# Single-residue edits to a minibinder against a hemerythrin-like protein

The starting design was an 88-residue minibinder that laid its first two helices against a hemerythrin-like domain-containing protein from Sulfuricurvum. All structures and outcomes described here were computed, and none was tested in the laboratory.

Target sequence: MATGLEWSEEYRLGISGIDAQHEHLFEIVGRIAALDALTSTKEELKAILGELNSYMSEHFRDEEIYMRRIGFPAYEYHRNLHHEIIEFVNQSITTSPTLAMIRTKLKFIIKKALIDHIVTEDMKYKLYAETLKDYVDECTVELD

Starting binder sequence: GRRFFREFAEFLDEASEDFFEIVEEELERDPDAGEELEAYLEDFYRFAFRQFDLLKARARRGGPVDEERLRRLFERKKRELRRAVRGR

In silico complex, binder last:
């Protein structure tokens, strides 16, 4: 039932471009959680992980652009967290021998590295942006 | 702080490999134990995540990370699970 990897409206930051990307990350992650140890293959897992890694990289780049545009003071710290997340996820791929073990391990690592980051660290730049929003009501224009 | 994820990831990889070996050996011995052994895997990772959260909270307050104590806690947890697996 609940894997801890499902999108929840409480995760919404209110920054429409970023929120859409977060929702899509949850969709990709959900496909990892849905793999079947008996019928799925390591090739299928590898393909989804490639998609996750590519999309995380694009998403983090867009977040970093946004954070720079708004002048987020902790930008460098946040960018370093992004590097650590990608490294953490990639490291866990290379150390497990079976699909079931990799899937179980990735569920917990993704929860701790990616999901908790979205819920806690991304909220910080959203809160900073809200101090600026008193002057600008259309956040989606700034992502373009 | 700055290497917190890296240090924990390395530690978790080492600890989880040991535990995965225990589970694999028992599944080979008793293929019908899958559901029970899966519950032990979940318990192990739930314990690990709790330790991660506690370490992160301690680091935010400037507290030291006691790696020797952490290692002992994980070894104790693995001994508990090994006993549970063997005592089924």
């Amino acid at each position: 039932m609940a894997t801890g990897l499902e999108w929840s409206e409480e995760y919404r930051l209110g920054i429409s471009g970023i929120d859409a990307q977060h929702e899509h990350l949850f969709e990709i992650v959900g496909r990892i959680a849905a793999l079947d140890a008996l019928t799925s293959t390591k090739e299928e897992l590898k393909a989804i992980l490639g998609e996750l890694n590519s999309y995380m990289s694009e998403h983090f780049r867009d977040e970093e652009i946004y954070m720079r545009r708004i002048g987020f003071p902790a930008y460098e710290y946040h960018r370093n967290l992004h590097h650590e997340i990608i490294e953490f996820v990639n490291q866990s791929i290379t150390t497990s021998p079976t699909l079931a073990m990799i899937r179980t391990k990735l569920k917990f690592i993704i929860k701790k590295a990616l999901i908790d980051h979205i819920v806690t660290e991304d909220m910080k730049y959203k809160l900073y942006a809200e101090t600026l929003k008193d002057y600008v009501d259309e956040c989606t224009v700034e992502l373009d | 702080g700055r290497r917190f994820f890296r240090e924990f990831a390395e530690f978790l990889d080492e600890a989880s490999e040991d535990f995965f070996e225990i589970v694999e050996e028992e599944l080979e011995r008793d293929p019908d134990a899958g559901e029970e052994l899966e519950a032990y895997l979940e318990d192990f990772y739930r314990f690990a995540f709790r330790q991660f959260d506690l370490l992160k909270a301690r680091a935010r307050r400037g507290g030291p990370v006691d790696e020797e104590r952490l290692r002992r806690l994980f070894e104790r947890k693995k001994r508990e699970l090994r006993r549970a697996v063997r005592g089924r």

On binder helix 1, F5 rested against target E84 and F88, A9 against target F88, and F20 and E24 against target M101. Binder R6 formed a salt bridge with target E87, while binder D13 paired with target K105 and hydrogen-bonded to target Q91. On helix 2, binder Y45 lay across target T104, K105 and F108, binder F49 met target F108 and K112, and binder F52 also leaned on K112. Salt bridges flanked these rings: binder D53 paired with target K112, and binder E42 paired with target K107 while touching F108.

Each variant carried one edit to the incumbent, meaning the best design up to that point.

(1) R3->G removed a side chain from the binder's N-terminal loop, where the arginine had made no consistent contact with the target. The variant was predicted to bind more tightly and became the incumbent. G3 grazed target E84, binder E42 gained a contact with target T104, and binder E24 lost its contact with target M101. The flexibility of glycine may have let the loop settle closer to the target helix.

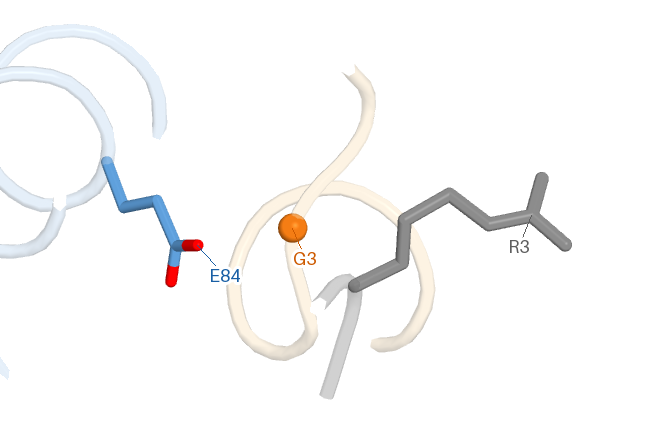
Binder edit R3->G near target E84, with the old residue in gray, the new one in orange and the target in blue. These views use one predicted model apiece and draw its polar contacts as dashes; the text follows the consensus of the predictions, so the two can differ.

(2) G34->E placed an acidic side chain in binder helix 2, at a position with no persistent target contact. Predicted affinity was higher, and the edit was carried forward. E34 packed against target A100, although contacts from binder F5, E42 and R46 to target A113, T104 and F108, respectively, were lost. Glutamate probably helped by extending the interface, by favoring a helix more than glycine does, or both.

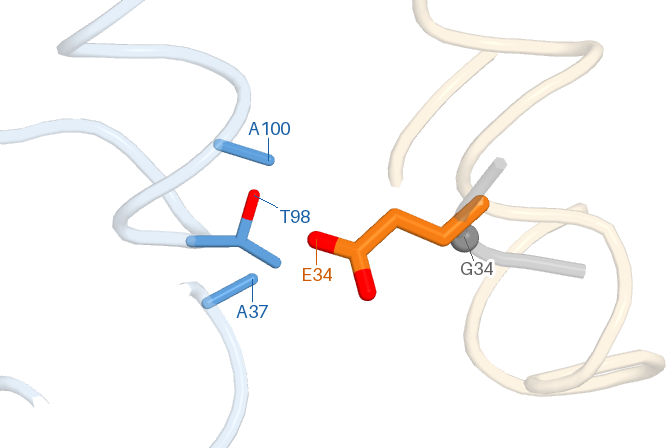
Binder edit G34->E with target A37, T98 and A100.

(3) F5->M exchanged the helix 1 ring that lay against target E84 and F88 for a flexible hydrophobic chain. The variant underperformed in silico and was discarded. It could not be placed reliably on the target, so its contacts were unknown. Methionine may have fitted this spot poorly, but the result did not establish that a ring was required.

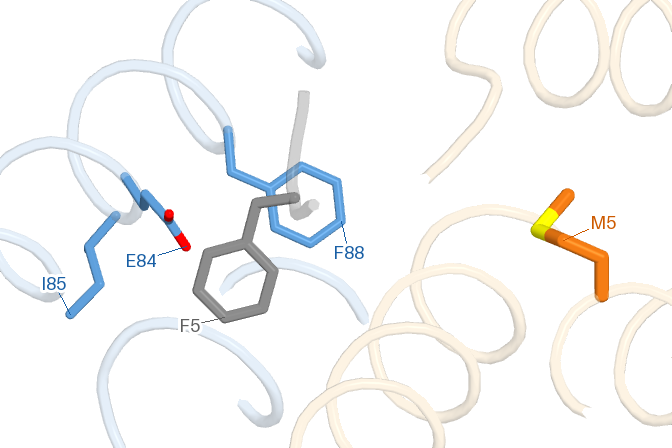
Binder edit F5->M with target E84, I85 and F88, the variant superimposed on the earlier design's pose.

(4) E24->D shortened an acidic residue of helix 1 that touched target P97. The edit was predicted to be neutral, and the incumbent stood. D24 still reached P97, while binder E42 and R46 regained contacts with target T104 and F108, respectively. With the charge and the proline contact preserved, the extra length of glutamate apparently mattered little.

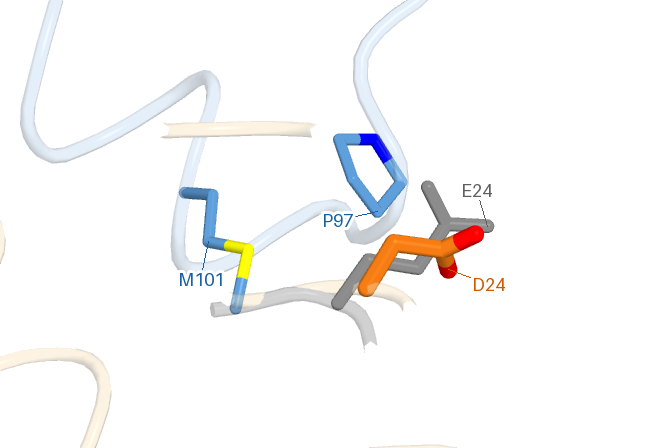
Binder edit E24->D beside target P97 and M101.

(5) G1->K added a long, positively charged side chain at the binder's N terminus, where glycine had brushed target N80 and E84. The variant was predicted to bind far more weakly and was not kept. No dependable binding arrangement emerged, leaving no contacts to explain the size of the loss. A lysine near target E84 might have seemed able to form a salt bridge, but the nearby opposite charge was a poor guide here.

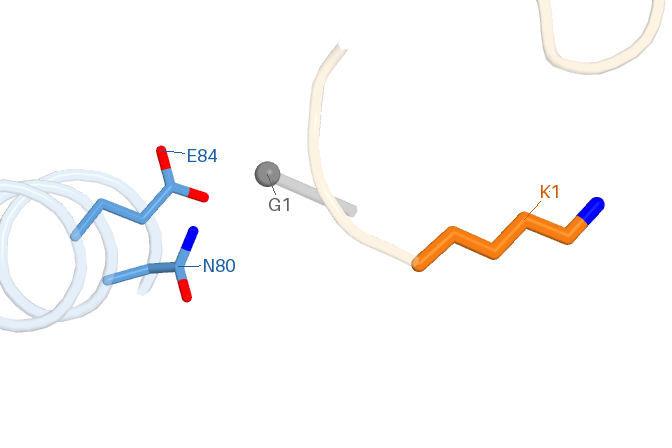
Binder edit G1->K with target N80 and E84, the variant overlaid on the earlier design's pose.

(6) G1->M put a long but uncharged side chain in place of the same glycine, at the edge of target N80 and E84. Predicted affinity was essentially unchanged, so glycine stayed. M1 found no lasting partner; binder E42 gained a contact with target T104, and binder F5 lost its contact with target F88. Side-chain size alone therefore seemed unlikely to account for the lysine result.

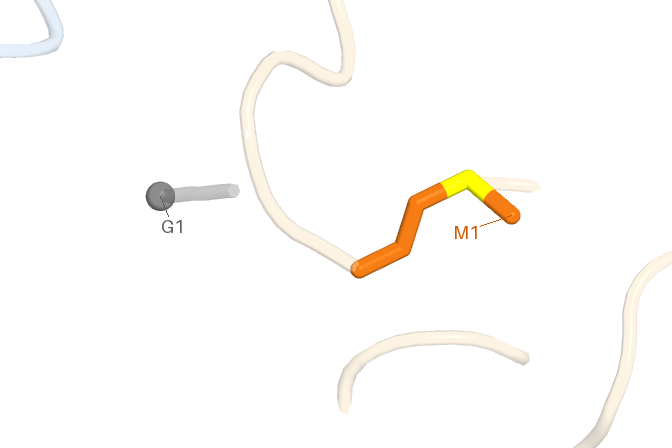
Binder edit G1->M, with the old binder superimposed on the new pose and no target residue close enough to draw.

(7) R2->K swapped one basic residue for another at a loop position in slight contact with target E84. The variant performed on a par with the incumbent in silico and was not adopted. K2 had no regular contact with the target, while binder R46 came to rest on target F108. The arginine's glancing contact had probably contributed little.

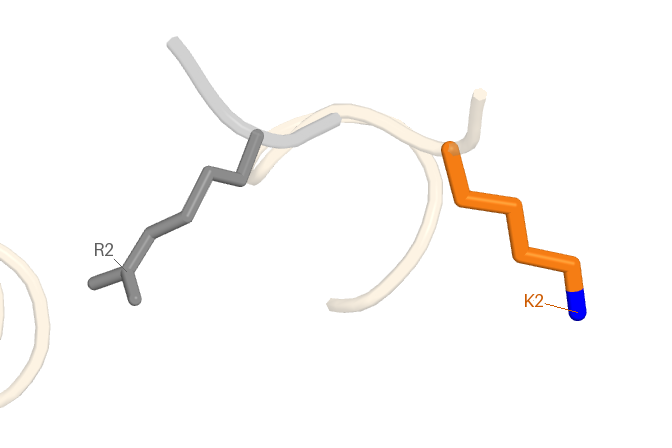
Binder edit R2->K, with the old binder overlaid on the new pose and no target residue within drawing range.

(8) F52->V replaced the helix 2 ring that leaned on target K112 with a small, branched side chain. The edit was predicted to destabilize the complex, and F52 was retained. V52 still touched K112, but binder K56 now lay close to that target lysine. Repulsion between the like charges may have added to the cost of covering less of the lysine's hydrocarbon stem, and valine is also a relatively poor helix former.

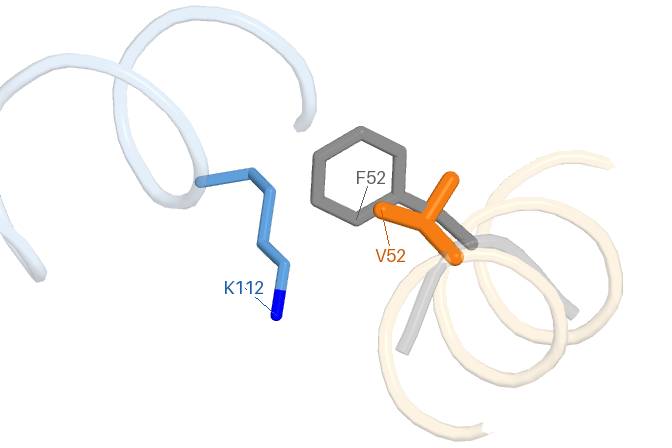
Binder edit F52->V next to target K112.

(9) E10->N substituted a shorter, neutral amide for a helix 1 glutamate that only just reached target Q91. Predicted binding was about the same, and the incumbent was unchanged. N10 formed a hydrogen bond with Q91. Such a bond can replace similar ones to water, which may explain why it brought no net benefit.

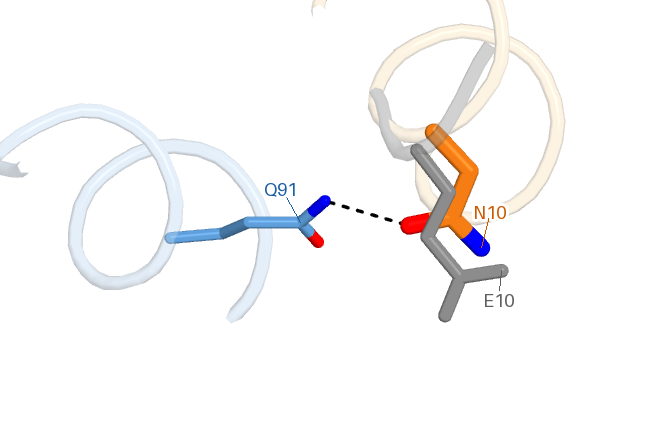
Binder edit E10->N with target Q91.

(10) F4->N turned a helix 1 aromatic residue, in marginal contact with target E84, into a small polar one. This edit was predicted to be neutral and was not carried forward. N4 made no sustained target contact, and binder R46 picked up a contact with target F108. Unlike binder F52, this phenylalanine appeared too peripheral for its ring to matter.

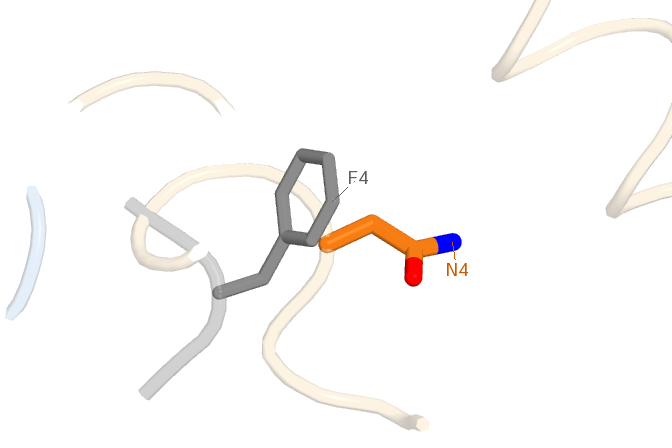
Binder edit F4->N, with no target residue near enough to be shown.

(11) V23->L enlarged a hydrophobic residue of helix 1 that sat against target M101. The variant was predicted to bind about as tightly as the incumbent, which remained in place. L23 packed against the same methionine. Either aliphatic side chain seemed adequate, and the added carbon found no new partner.

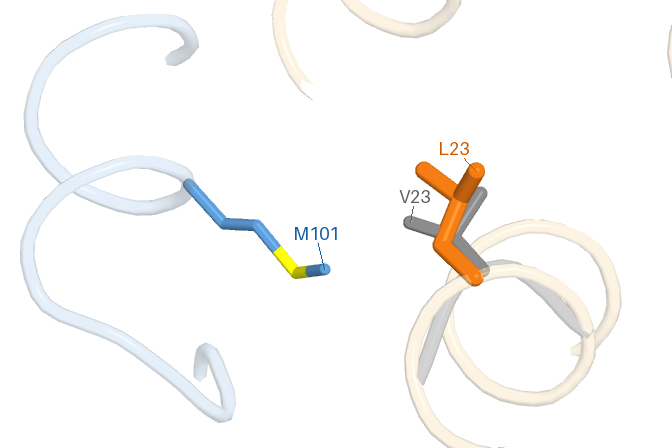
Binder edit V23->L beside target M101.

(12) G1->T introduced a small, polar, branched residue where the terminal glycine skimmed target N80 and E84. Computed affinity hardly moved, and the edit was dropped. Like methionine, T1 did not engage the target consistently. This suggested that the light contacts of glycine were dispensable and that the earlier penalty was particular to lysine.

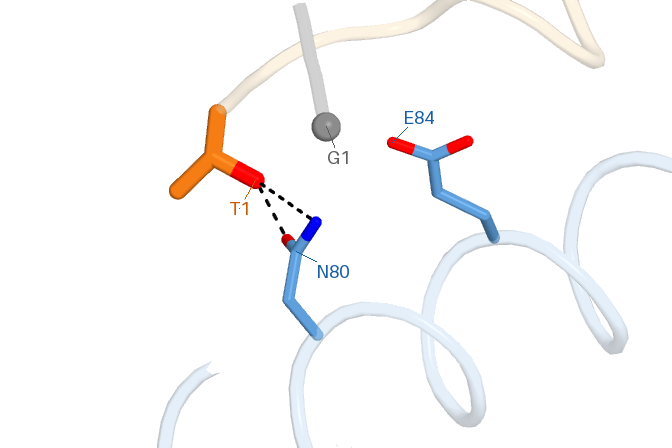
Binder edit G1->T with target N80 and E84, the old binder superimposed on the new pose.

(13) F49->L replaced a helix 2 ring that, in the incumbent, sat among target F88, F108, I109 and K112. The edit was predicted to be deleterious and was rejected. The variant's position on the target was uncertain, so no new contacts could be assigned. Leucine is hydrophobic but lacks a broad, flat face, which may have been needed to span this partly aromatic patch.

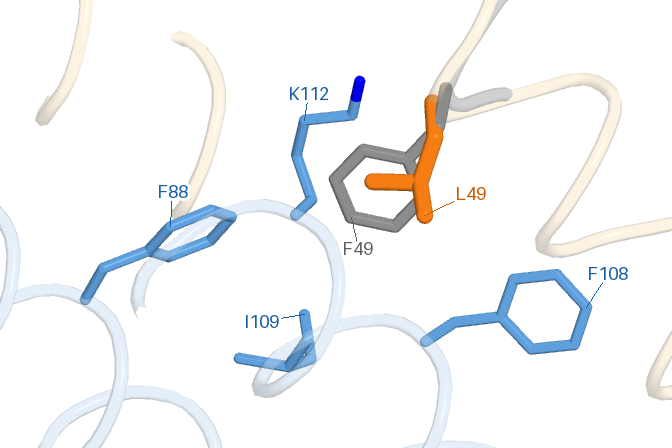
Binder edit F49->L with target F88, F108, I109 and K112, the variant placed on the earlier design's pose.

(14) F5->R put a basic side chain in place of the ring that contacted target E84 and F88. The variant roughly matched the incumbent in silico and did not replace it. R5 lay along E84 but no longer packed against F88, and binder R46 gained a contact with target F108. Arginine's charge beside the glutamate may have offset the lost ring packing, a compensation unavailable to methionine, although no salt bridge was identified.

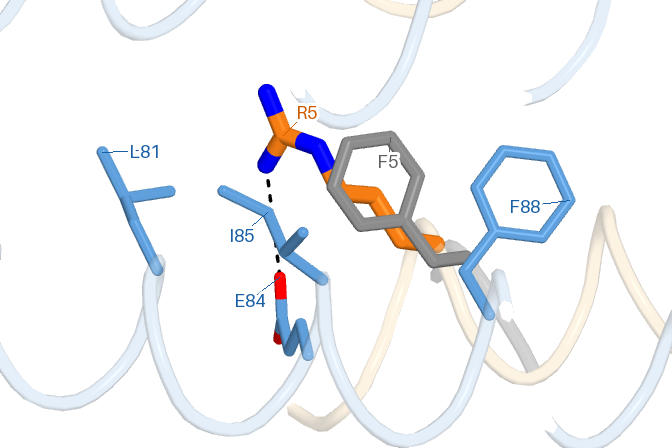
Binder edit F5->R with target L81, E84, I85 and F88.

(15) R2->H exchanged the loop arginine that grazed target E84 for a shorter, mostly uncharged residue. No appreciable change in affinity was predicted, and arginine was kept. H2 touched E84 just as lightly. Together with R2->K, this implied that the position depended little on either length or a full positive charge.

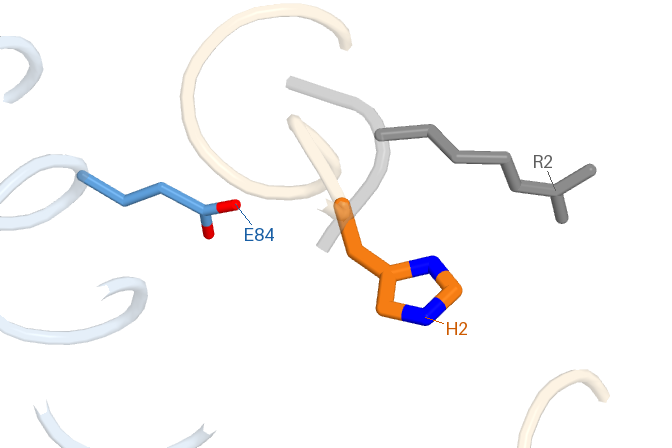
Binder edit R2->H near target E84.

(16) L41->N placed a polar amide in helix 2, where leucine had packed against target M101 and T104. The variant was predicted to bind far more tightly and became the incumbent. N41 stayed against target M101 and formed a hydrogen bond to its backbone. Farther away, binder F5 gained a backbone hydrogen bond to target E84 and a contact with target A113, and binder L12 reached target I109, while the salt bridge from binder E38 to target R103 was lost. A short, directional bond to the target backbone may have adjusted how the whole binder sat, improving the fit of helix 1 as well.

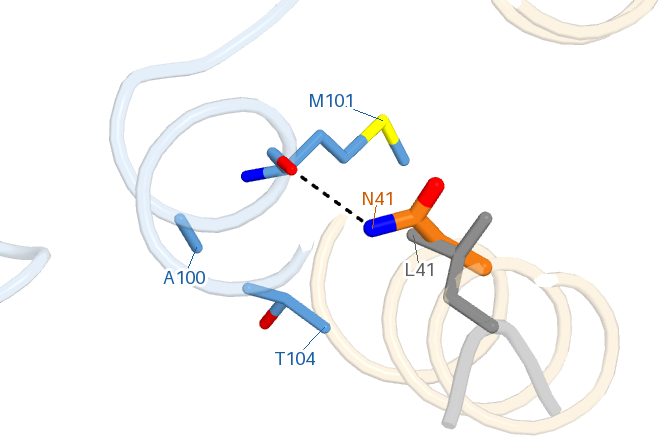
Binder edit L41->N with target A100, M101 and T104.

(17) F49->A cut the ring contacting target F88, F108, I109 and K112 back to a methyl group. Predicted affinity was lower than that of the new incumbent, so F49 stayed. A49 touched only target F108. Binder L12 shifted from target I109 to F108, and binder E24 and Y45 gained contacts with target P97 and T104, respectively. As with leucine, a smaller side chain probably left the hydrophobic patch underfilled, and the contacts gained elsewhere did not appear to compensate.

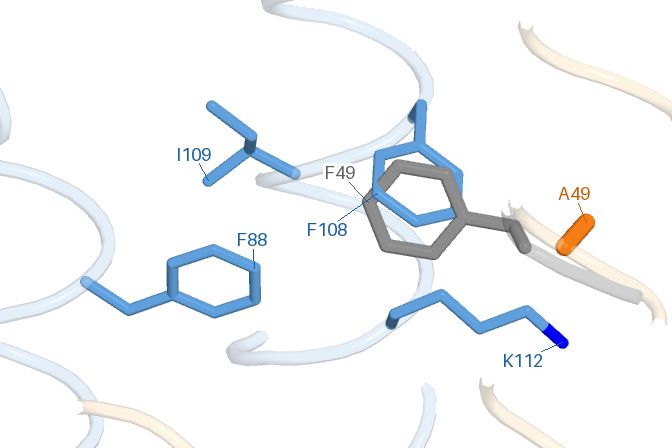
Binder edit F49->A among target F88, F108, I109 and K112.

(18) G1->M was tried again, now in the design carrying N41, where the glycine lightly touched target Y77 and E84. The edit was predicted to be neutral and was not retained. M1 again had no stable contact with the target, which suggested that the adjusted interface offered it nothing to pack against.

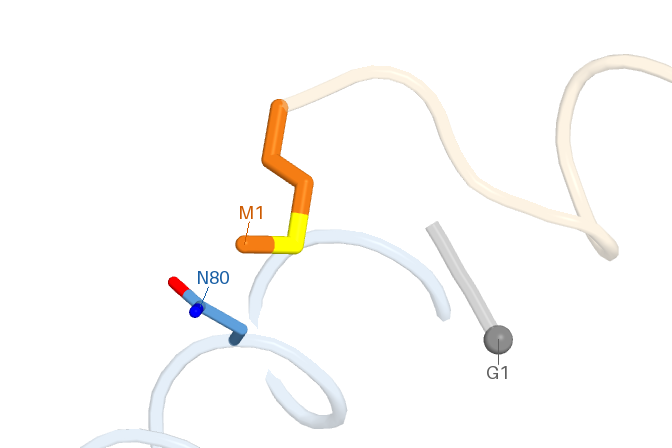
Binder edit G1->M with target N80, the old binder overlaid on the new pose.

The best design was variant 16, which combined R3->G, G34->E and L41->N. It was predicted to bind far more tightly than the starting design, and its interface was modelled with confidence.

Final binder sequence: GRGFFREFAEFLDEASEDFFEIVEEELERDPDAEEELEAYNEDFYRFAFRQFDLLKARARRGGPVDEERLRRLFERKKRELRRAVRGR

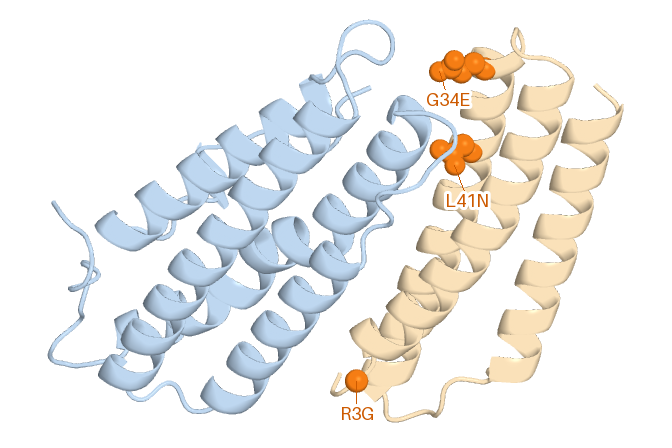
The final complex, with the target in pale blue, the binder in pale orange and the side chains that differ from the start as orange spheres.

The predictions favored a binder that covered the target surface formed by F88, F108, I109 and the stem of K112 with large aromatic side chains. Phenylalanine was preferred to leucine or alanine at binder position 49, and to valine at position 52. Binder position 5, beside target E84, accepted phenylalanine or arginine but fared worse with methionine. In the final model, binder F8, A9 and L12 also covered target F88, binder Y45 lay on target K105 and F108, and binder F20 met the target loop at I93, S96 and P97. Binder D13 and D53 paired with target K105 and K112, respectively. These supporting residues were never edited, so their importance was inferred from contacts alone.

Around target T98 to M101, the predictions most strongly favored asparagine at binder position 41, where its amide could bond to the target backbone. They also preferred glutamate to glycine at binder position 34, and accepted valine or leucine at 23 and either acidic residue at 24. At the other end of the interface they favored glycine over arginine at binder position 3, whose backbone hydrogen-bonded to target E84 in the final model. The substitutions tried at binder positions 2, 4 and 10 made little difference. The changes predicted to be worth avoiding were smaller side chains at binder positions 49 and 52, methionine at position 5 and, above all, lysine at position 1.